The starting design is an 88-residue helical minibinder set against the methylated-DNA-(protein)-cysteine S-methyltransferase of Candidatus Koribacter versatilis, a DNA repair enzyme.

Target sequence: MRYATHVPKTDKNLFKEFLAQIRRIPRGKVATYGDVAYAAGYPGYARQVAWALHGGGGSVPWQRVVGSEGKILLTGEHGFEQRMRLQGEGVSFIGLRVDMKTHHFSFFGKKKPAKKKSAAKKR

Starting binder: MSDKEIKKRLIEALKEVIEMLYEEGAIDEEQKEDELEVADEDDFKRGSISDIAQKISFIIAGIAEDSGLPDELLEKAYKKINKVLEEQ

The two are predicted to dock like this:
């Protein structure tokens, strides 16, 4: 096997982890591709979440996975279907984006953003 | 044009999109090779025209999210795919 890294690209365990996180997103809520990857323990793997969805997305609420800031990244018929399904779940939109203030699901619960004071600054 | 031919042209269009994104500097060579390999998988090519178009849409969406594609580049990518669907 000359391309050892290739086998992990279709790694069933990795995709199972992503799909499991997607199943946790409740009706009426959404998460980003990056959120799913981070929740699965693979920060920076948003692209691989999309790979998992094309291979097994029919078994999970794929419509609840959106782009950063609520952007519907699928277009045409599939973007329309995603929007229609989310609206049927009670998800509201501000223009072309999901209202993330209202509908964003946090896999890790609520955390205070205290770091702004301590990270301020300029060392 | 037959369904088989339309599906083949959809896969070709996806590969053209991946190459374009590499040429535009939106993805690196390793990412390009990974996405081209996924596009050639038997499981990816399975299904109806609509199934394959949805799989293509997920691939493009994943790249857009990971690489932060400008809206114009994302629209250009989808236009290449939609042209196949509209002409066939």
């Amino acid at each position: 096997m000359r391309y050892a890294t290739h086998v992990p690209k279709t790694d069933k365990n990795l995709f199972k982890e992503f799909l499991a996180q997607i199943r946790r997103i409740p009706r009426g809520k959404v998460a980003t591709y990056g959120d799913v990857a981070y929740a699965a323990g693979y920060p920076g793997y948003a692209r691989q979440v999309a790979w998992a969805l094309h291979g097994g997305g029919g078994s999970v609420p794929w419509q609840r996975v959106v782009g950063s800031e609520g952007k519907i990244l699928l277009t045409g018929e599939h973007g329309f279907e995603q929007r229609m399904r989310l609206q049927g779940e009670g998800v509201s939109f501000i223009g072309l984006r999901v209202d993330m203030k209202t509908h964003h699901f946090s896999f890790f619960g609520k955390k205070k953003p205290a770091k702004k004071k301590s990270a301020a600054k300029k060392r | 044009m037959s369904d088989k031919e339309i599906k083949k042209r959809l896969i070709e269009a996806l590969k053209e999109v991946i190459e374009m994104l590499y040429e535009e500097g939106a993805i690196d060579e390793e990412q390009k090779e990974d996405e081209l390999e996924v596009a050639d998988e038997d499981d990816f090519k399975r299904g109806s025209i609509s199934d394959i178009a949805q799989k293509i849409s997920f691939i493009i969406a994943g790249i857009a999210e990971d690489s932060g594609l400008p809206d114009e580049l994302l629209e250009k990518a989808y236009k290449k795919i939609n042209k196949v669907l509209e002409e066939q």

The binder's helix 2 presents acidic side chains to the target's Arg47 and Lys9 and leans on its Trp51. Helix 3 runs from target His78, past a largely hydrophobic patch around Trp62 and Leu74, to Tyr33 and Ser68. Helix 4 meets the target loop from Lys71 to Thr75. This design is the first baseline. All structures and binding outcomes here are predictions, with no measurements behind them.

## Variant 1: Asp34Ser + Glu65Lys

Binder Asp34 forms a salt bridge with target Arg47, while Glu65 lies against target Tyr33 and hydrogen-bonds to Ser68. With serine and lysine in their places, predicted affinity decreases sharply, and the binder cannot be placed reliably. Removing one acid and reversing another's charge probably undoes polar anchors, though the two effects cannot be separated.

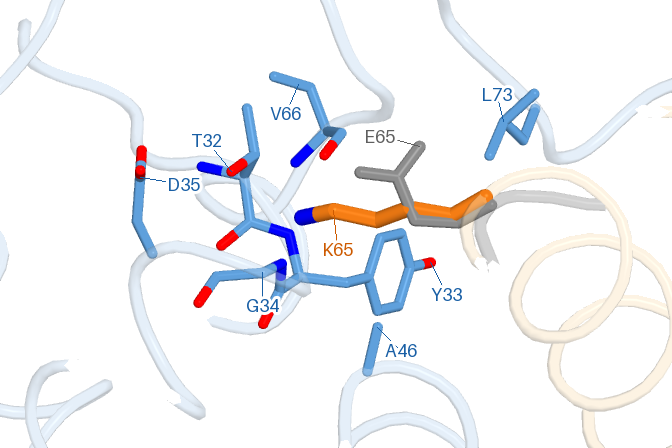
Glu65Lys, laid onto the baseline pose near target Tyr33 and Leu73, with the old side chain gray, the new one orange and target residues blue. These views use one predicted model apiece and draw its polar contacts as dashes; the text follows the consensus of the predictions, so the two can differ.

## Variant 2: Phe58Ile + Asp66Glu

On helix 3, Phe58 nestles among target Leu53, His54, Trp62 and Leu74, and Asp66 pairs with target Arg47. The variant is predicted to bind more weakly. Glu66 keeps the salt bridge, but Ile58 loses target Leu53 and Trp62, suggesting that it fills the patch less well than a ring.

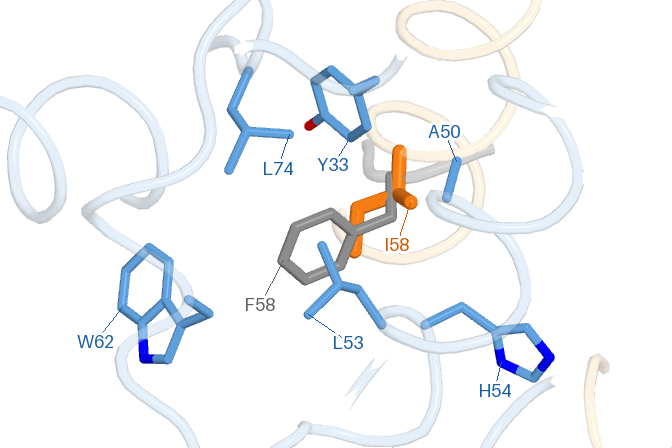
Phe58Ile among target Leu53, His54, Trp62 and Leu74.

## Variant 3: Tyr78His

Tyr78, on helix 4, hydrogen-bonds to the backbone of target Leu73 and rests against Leu73 and Thr75. Computed binding stays about level with histidine, and the swap is not kept. The smaller ring preserves the hydrogen bond and the Thr75 contact, which may be enough here.

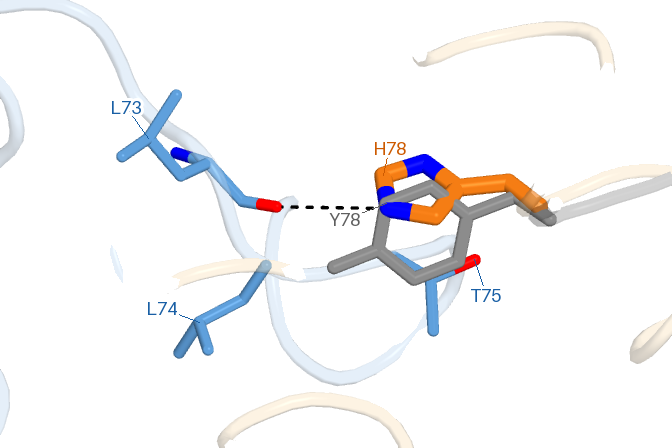
Tyr78His beside target Leu73, Leu74 and Thr75.

## Variant 4: Gln54His

Binder Gln54, on helix 3, lies against target His78. The modelled interaction is essentially unchanged by histidine, so glutamine stays. The new ring also reaches target Trp62, but the added contact brings no evident benefit.

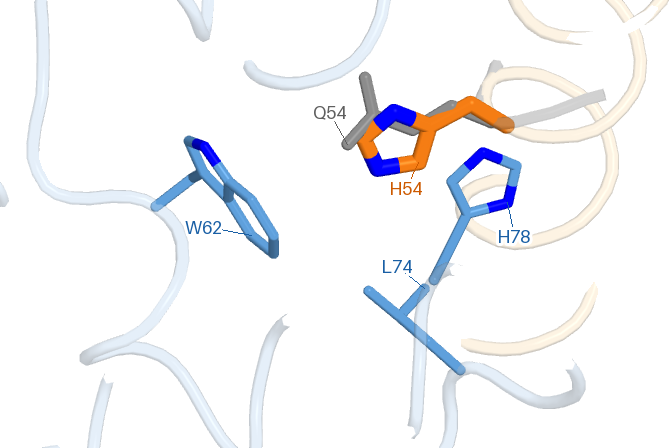
Gln54His near target Trp62, Leu74 and His78.

## Variant 5: Ser50Thr + Glu65Asn

Early in helix 3, Ser50 only grazes target His78; toward the far end, Glu65 bonds to both the backbone and side chain of target Ser68. This variant is expected to be a weaker binder, and its placement is uncertain. Asparagine may be too short, or lack the charge, to replace glutamate, although Thr50 could also contribute.

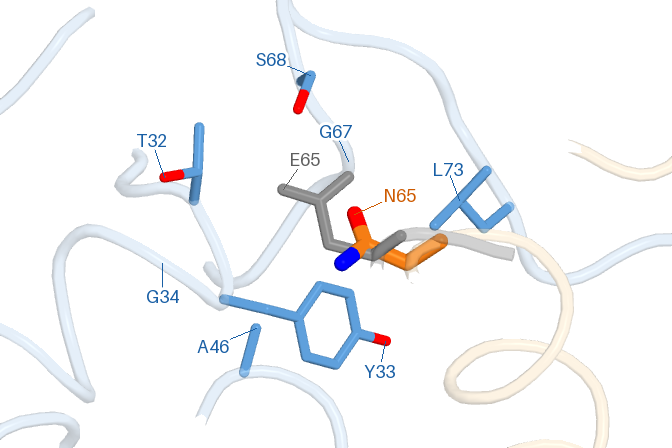
Glu65Asn near target Tyr33, Gly67 and Ser68.

## Variant 6: Glu35Asp

Glu35, on helix 2, forms a salt bridge with target Arg47 and both touches and hydrogen-bonds to Trp51. Shortened by one methylene, it gives a design predicted to bind more tightly, which becomes the baseline.

Asp35 keeps only the salt bridge. Binder Ser67 gains a hydrogen bond to target Arg47, while binder Asp34 and Glu37 lose their bridges to target Arg47 and Lys9, respectively. The shorter acid may hold the arginine in a better position, but the contacts alone do not explain the gain.

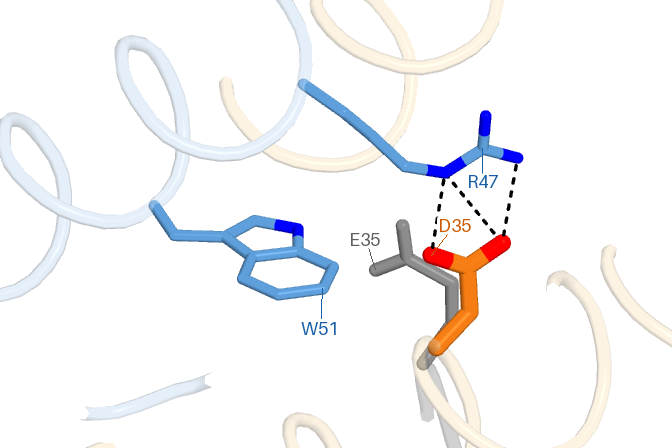
Glu35Asp with target Arg47 and Trp51.

## Variant 7: Phe44Leu + Gly62Glu

Phe44, in a binder loop, rests on target His54, and Gly62 of helix 3 skims target Arg47 and Ala50. Computed binding goes down steeply with these swaps, leaving no dependable bound arrangement. Glutamate probably lacks room where the helix passes so close, though losing the aromatic ring may matter too.

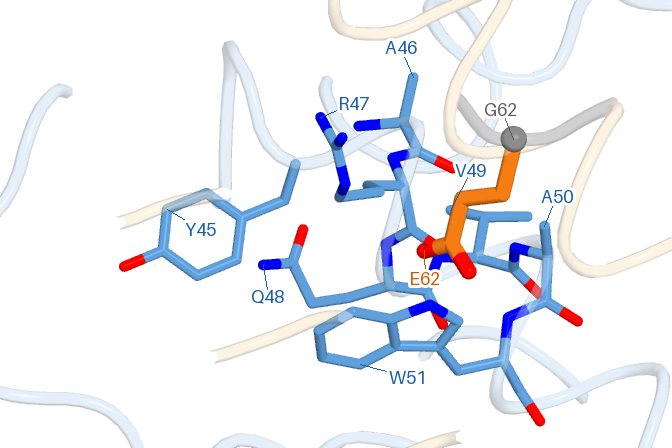
Gly62Glu, laid onto the baseline pose near target Arg47, Ala50 and Trp51.

## Variant 8: Ser67Asp

Ser67, on helix 3, hydrogen-bonds to target Arg47. With aspartate there, the modelled interaction gets weaker, even though a salt bridge forms. That arginine already pairs with binder Asp35 and Asp66, so another carboxylate may cost more in repulsion and desolvation than it returns.

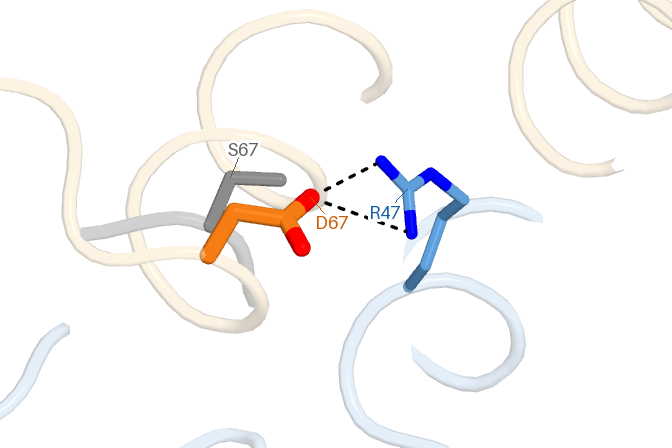
Ser67Asp beside target Arg47.

## Variant 9: Asp66Glu + Leu74Ile

Binder Asp66 pairs with target Arg47, and binder Leu74, on helix 4, brushes target Lys71 and Leu73. Predicted affinity hardly moves, and neither swap is kept. Glu66 retains the bridge and bonds to the arginine's backbone, perhaps offsetting the hydrogen bond that binder Ser67 loses; Ile74 stays peripheral. This tolerance makes Phe58Ile the likelier cause of the decline in variant 2.

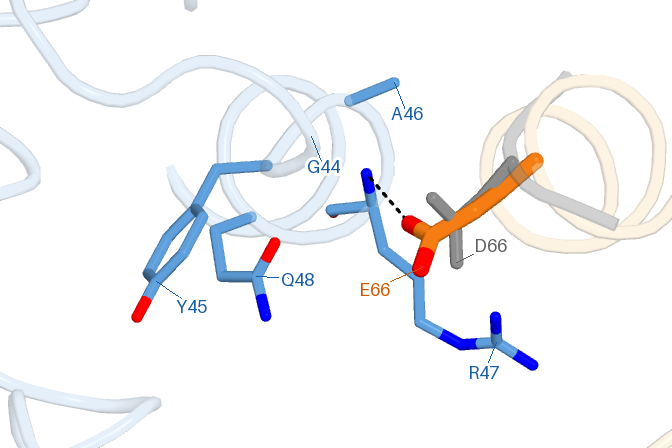
Asp66Glu near target Ala46, Arg47 and Gln48.

## Variant 10: Ile27Ala

Ile27 sits in a binder loop, in only glancing contact with target Arg47. The alanine variant is predicted to bind far more weakly. Ala27 makes no lasting target contact, and the interface shifts: among other changes, binder Gln31 gains a hydrogen bond to target Arg47 as Ser67 loses its own. Direct contacts do not account for so large an effect; the isoleucine may support the binder's fold.

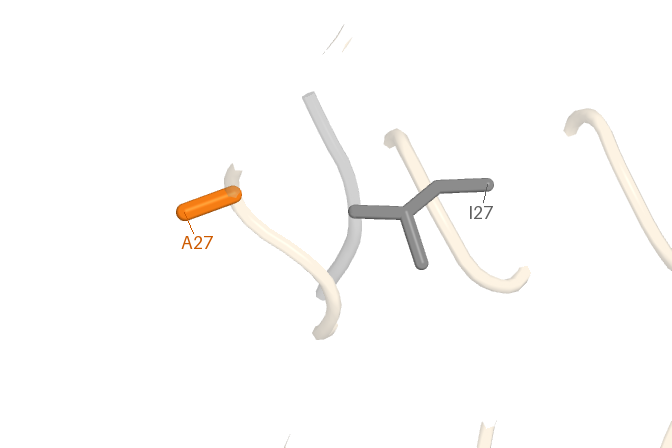
Ile27Ala, with the old binder laid onto the new pose and no target residue near enough to draw.

## Variant 11: Glu41Asp + Ala53Val

Glu41, in a binder loop, touches target Thr10, while Ala53 of helix 3 just reaches target His78. Computed binding is about the same, and the baseline stands. Asp41 lets go of the threonine as Val53 settles against the histidine, so the changes may cancel, or both may matter little.

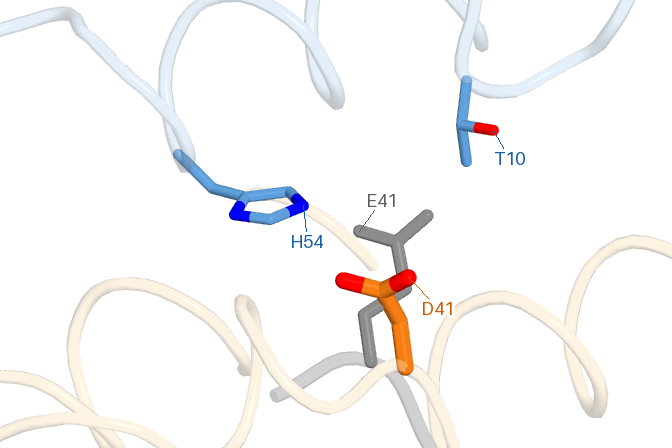
Glu41Asp with target Thr10 and His54.

## Variant 12: Asp35Ser + Lys55Glu

Binder Asp35 pairs with target Arg47, and Lys55 of helix 3 lies along target His54. Together the swaps are expected to give a much weaker binder. Ser35 scarcely reaches the arginine, and binder Ser67 loses its bond to it, although Asp34 bridges to it again and Glu55 hydrogen-bonds to target His54. The missing acid at 35 is a plausible cause, but so is the charge reversal at 55.

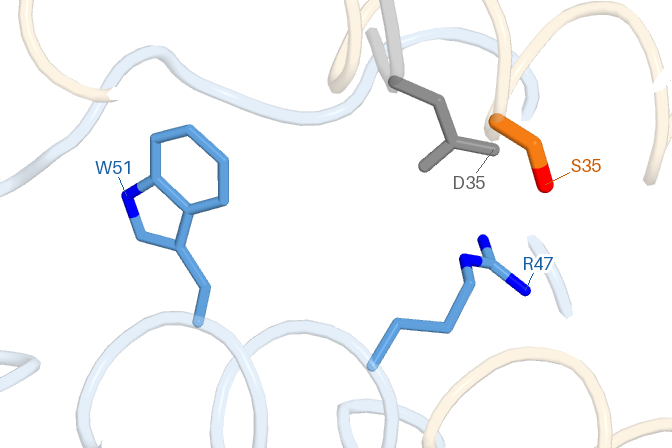
Asp35Ser near target Arg47 and Trp51.

## Variant 13: Asp35Glu + Gly62Ser

Binder Asp35, the partner of target Arg47, returns to glutamate, while Gly62, close to target Arg47 and Ala50, gains a small side chain. Predicted affinity decreases greatly, and no trustworthy pose emerges. The sequence differs from the starting design only by Ser62, which suggests that even serine is too bulky at this spot.

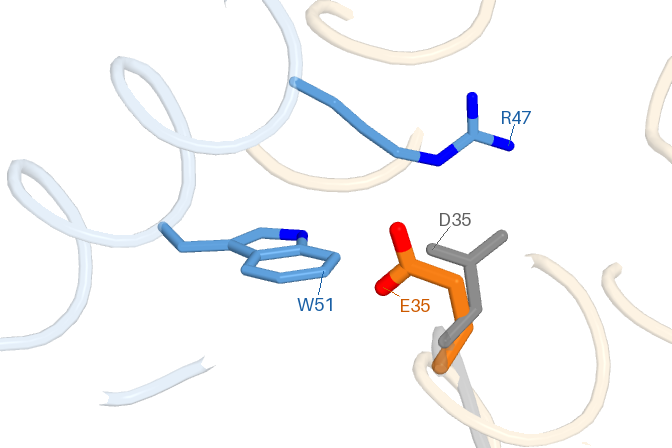
Asp35Glu, laid onto the baseline pose beside target Arg47 and Trp51.

## Variant 14: Glu65Gly + Tyr78His

Binder Glu65 engages target Tyr33, Gly67 and Ser68, and Tyr78 bonds to the backbone of target Leu73. The modelled interaction gets weaker with this pair. Gly65 gives up the glutamate's contacts, binder His78 bonds to target Thr75 instead, and binder Ile63 and Ser67 lose hold of target Arg47. Since Tyr78His alone was neutral on the earlier baseline, the missing glutamate is the likelier cause.

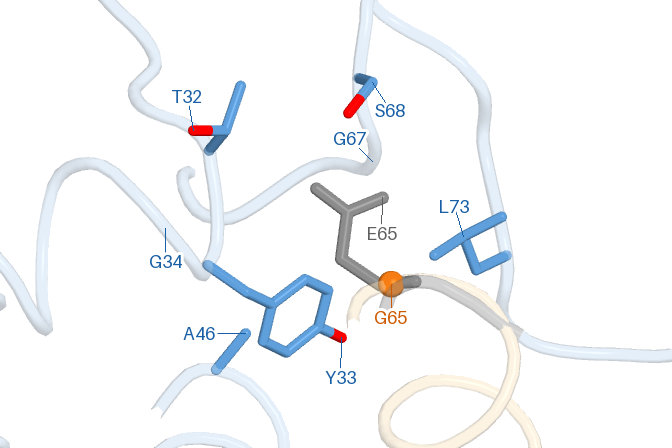
Glu65Gly near target Tyr33, Ser68 and Leu73.

## Variant 15: Glu41Leu + Ala61Gln

Binder Glu41 contacts target Thr10, and Ala61 of helix 3 sits against target Leu73. Computed binding goes down by a wide margin. Leu41 has no stable partner, while Gln61 adds a hydrogen bond to target Tyr33. Elsewhere, binder Phe58 loses target Leu74 and binder Asp34 loses a salt bridge to target Lys9. A long polar side chain at 61 may disturb the hydrophobic packing, though Leu41 could share the blame.

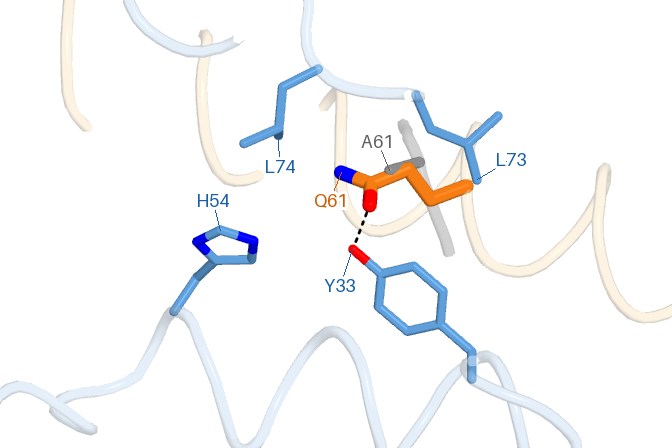
Ala61Gln among target Tyr33, Leu73 and Leu74.

## Variant 16: Gln54Phe + Ser57Gln

Binder Gln54 touches target His78, and Ser57, a helical turn away, falls almost short of target Leu74, Thr75 and His78. Predicted affinity increases, and both swaps join Asp35 in the baseline.

Phe54 lies against target Trp62 and His78. Gln57 reaches target Thr75 and His78, hydrogen-bonding to the threonine's backbone and to the histidine. Histidine at binder position 54 touched the same residues as phenylalanine without benefit, so the gain may come from the more hydrophobic ring, the glutamine's bonds, or both.

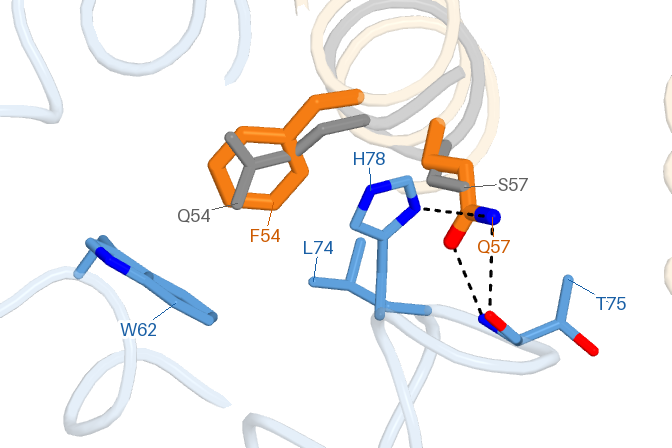
Gln54Phe + Ser57Gln with target Trp62, Leu74, Thr75 and His78.

## Variant 17: Arg46Glu + Ala61Ile

Arg46, in a binder loop, has no persistent target contact, while Ala61 touches target Leu73. The modelled interaction gets stronger, and both swaps are kept.

Ile61 spans target Tyr33, Leu73 and Leu74, and Glu46 remains unengaged. Binder Asp43 now meets target His54, and Ser50 hydrogen-bonds to target Glu77 and His78, although binder Gln57 and Phe58 lose some packing. A nonpolar side chain plausibly suits the leucine-lined site better than glutamine and fills it better than alanine, but an indirect effect of Glu46 cannot be excluded.

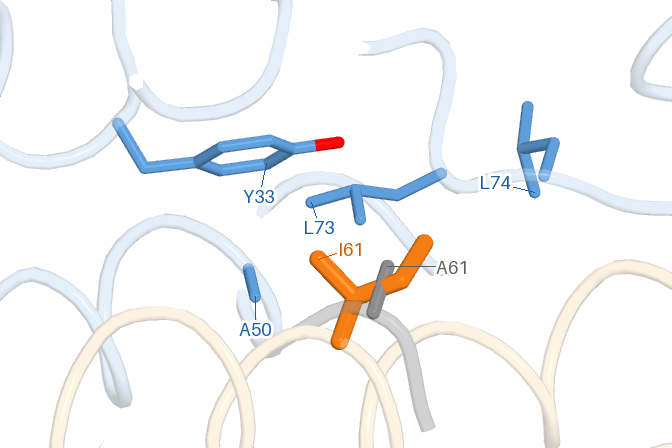
Ala61Ile among target Tyr33, Ala50, Leu73 and Leu74.

## The resulting design

The best design overall carries Glu35Asp + Arg46Glu + Gln54Phe + Ser57Gln + Ala61Ile. It is predicted to bind far more tightly than the start, and its interface is modelled with confidence.

Final binder: MSDKEIKKRLIEALKEVIEMLYEEGAIDEEQKEDDLEVADEDDFKEGSISDIAFKIQFIIIGIAEDSGLPDELLEKAYKKINKVLEEQ

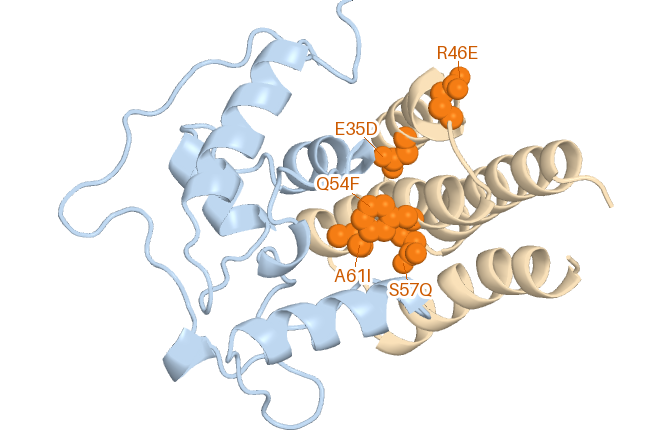
The whole final complex, with the target pale blue, the binder pale orange and side chains that differ from the start as orange spheres.

## What this target wants

The predictions favor a hydrophobic face on binder helix 3, with phenylalanines at 54 and 58 and isoleucine at 61, covering target Trp62, Leu53, Leu74, Leu73 and Tyr33. Polar anchors surround it: Gln57 for target Thr75 and His78, Glu65 for target Ser68, and a hydrogen-bonding ring at 78 for the backbone of target Leu73. Target Arg47 is best served by aspartate at binder position 35, with either acid apparently acceptable at 66.

They also favor keeping the binder's Gly62 and Ile27, however little these touch the target, and avoiding an extra acid at 67. On the less certain evidence of paired swaps, they weigh against replacing Glu65, removing the ring at 58 or the acid at 35, and placing a long polar side chain at 61.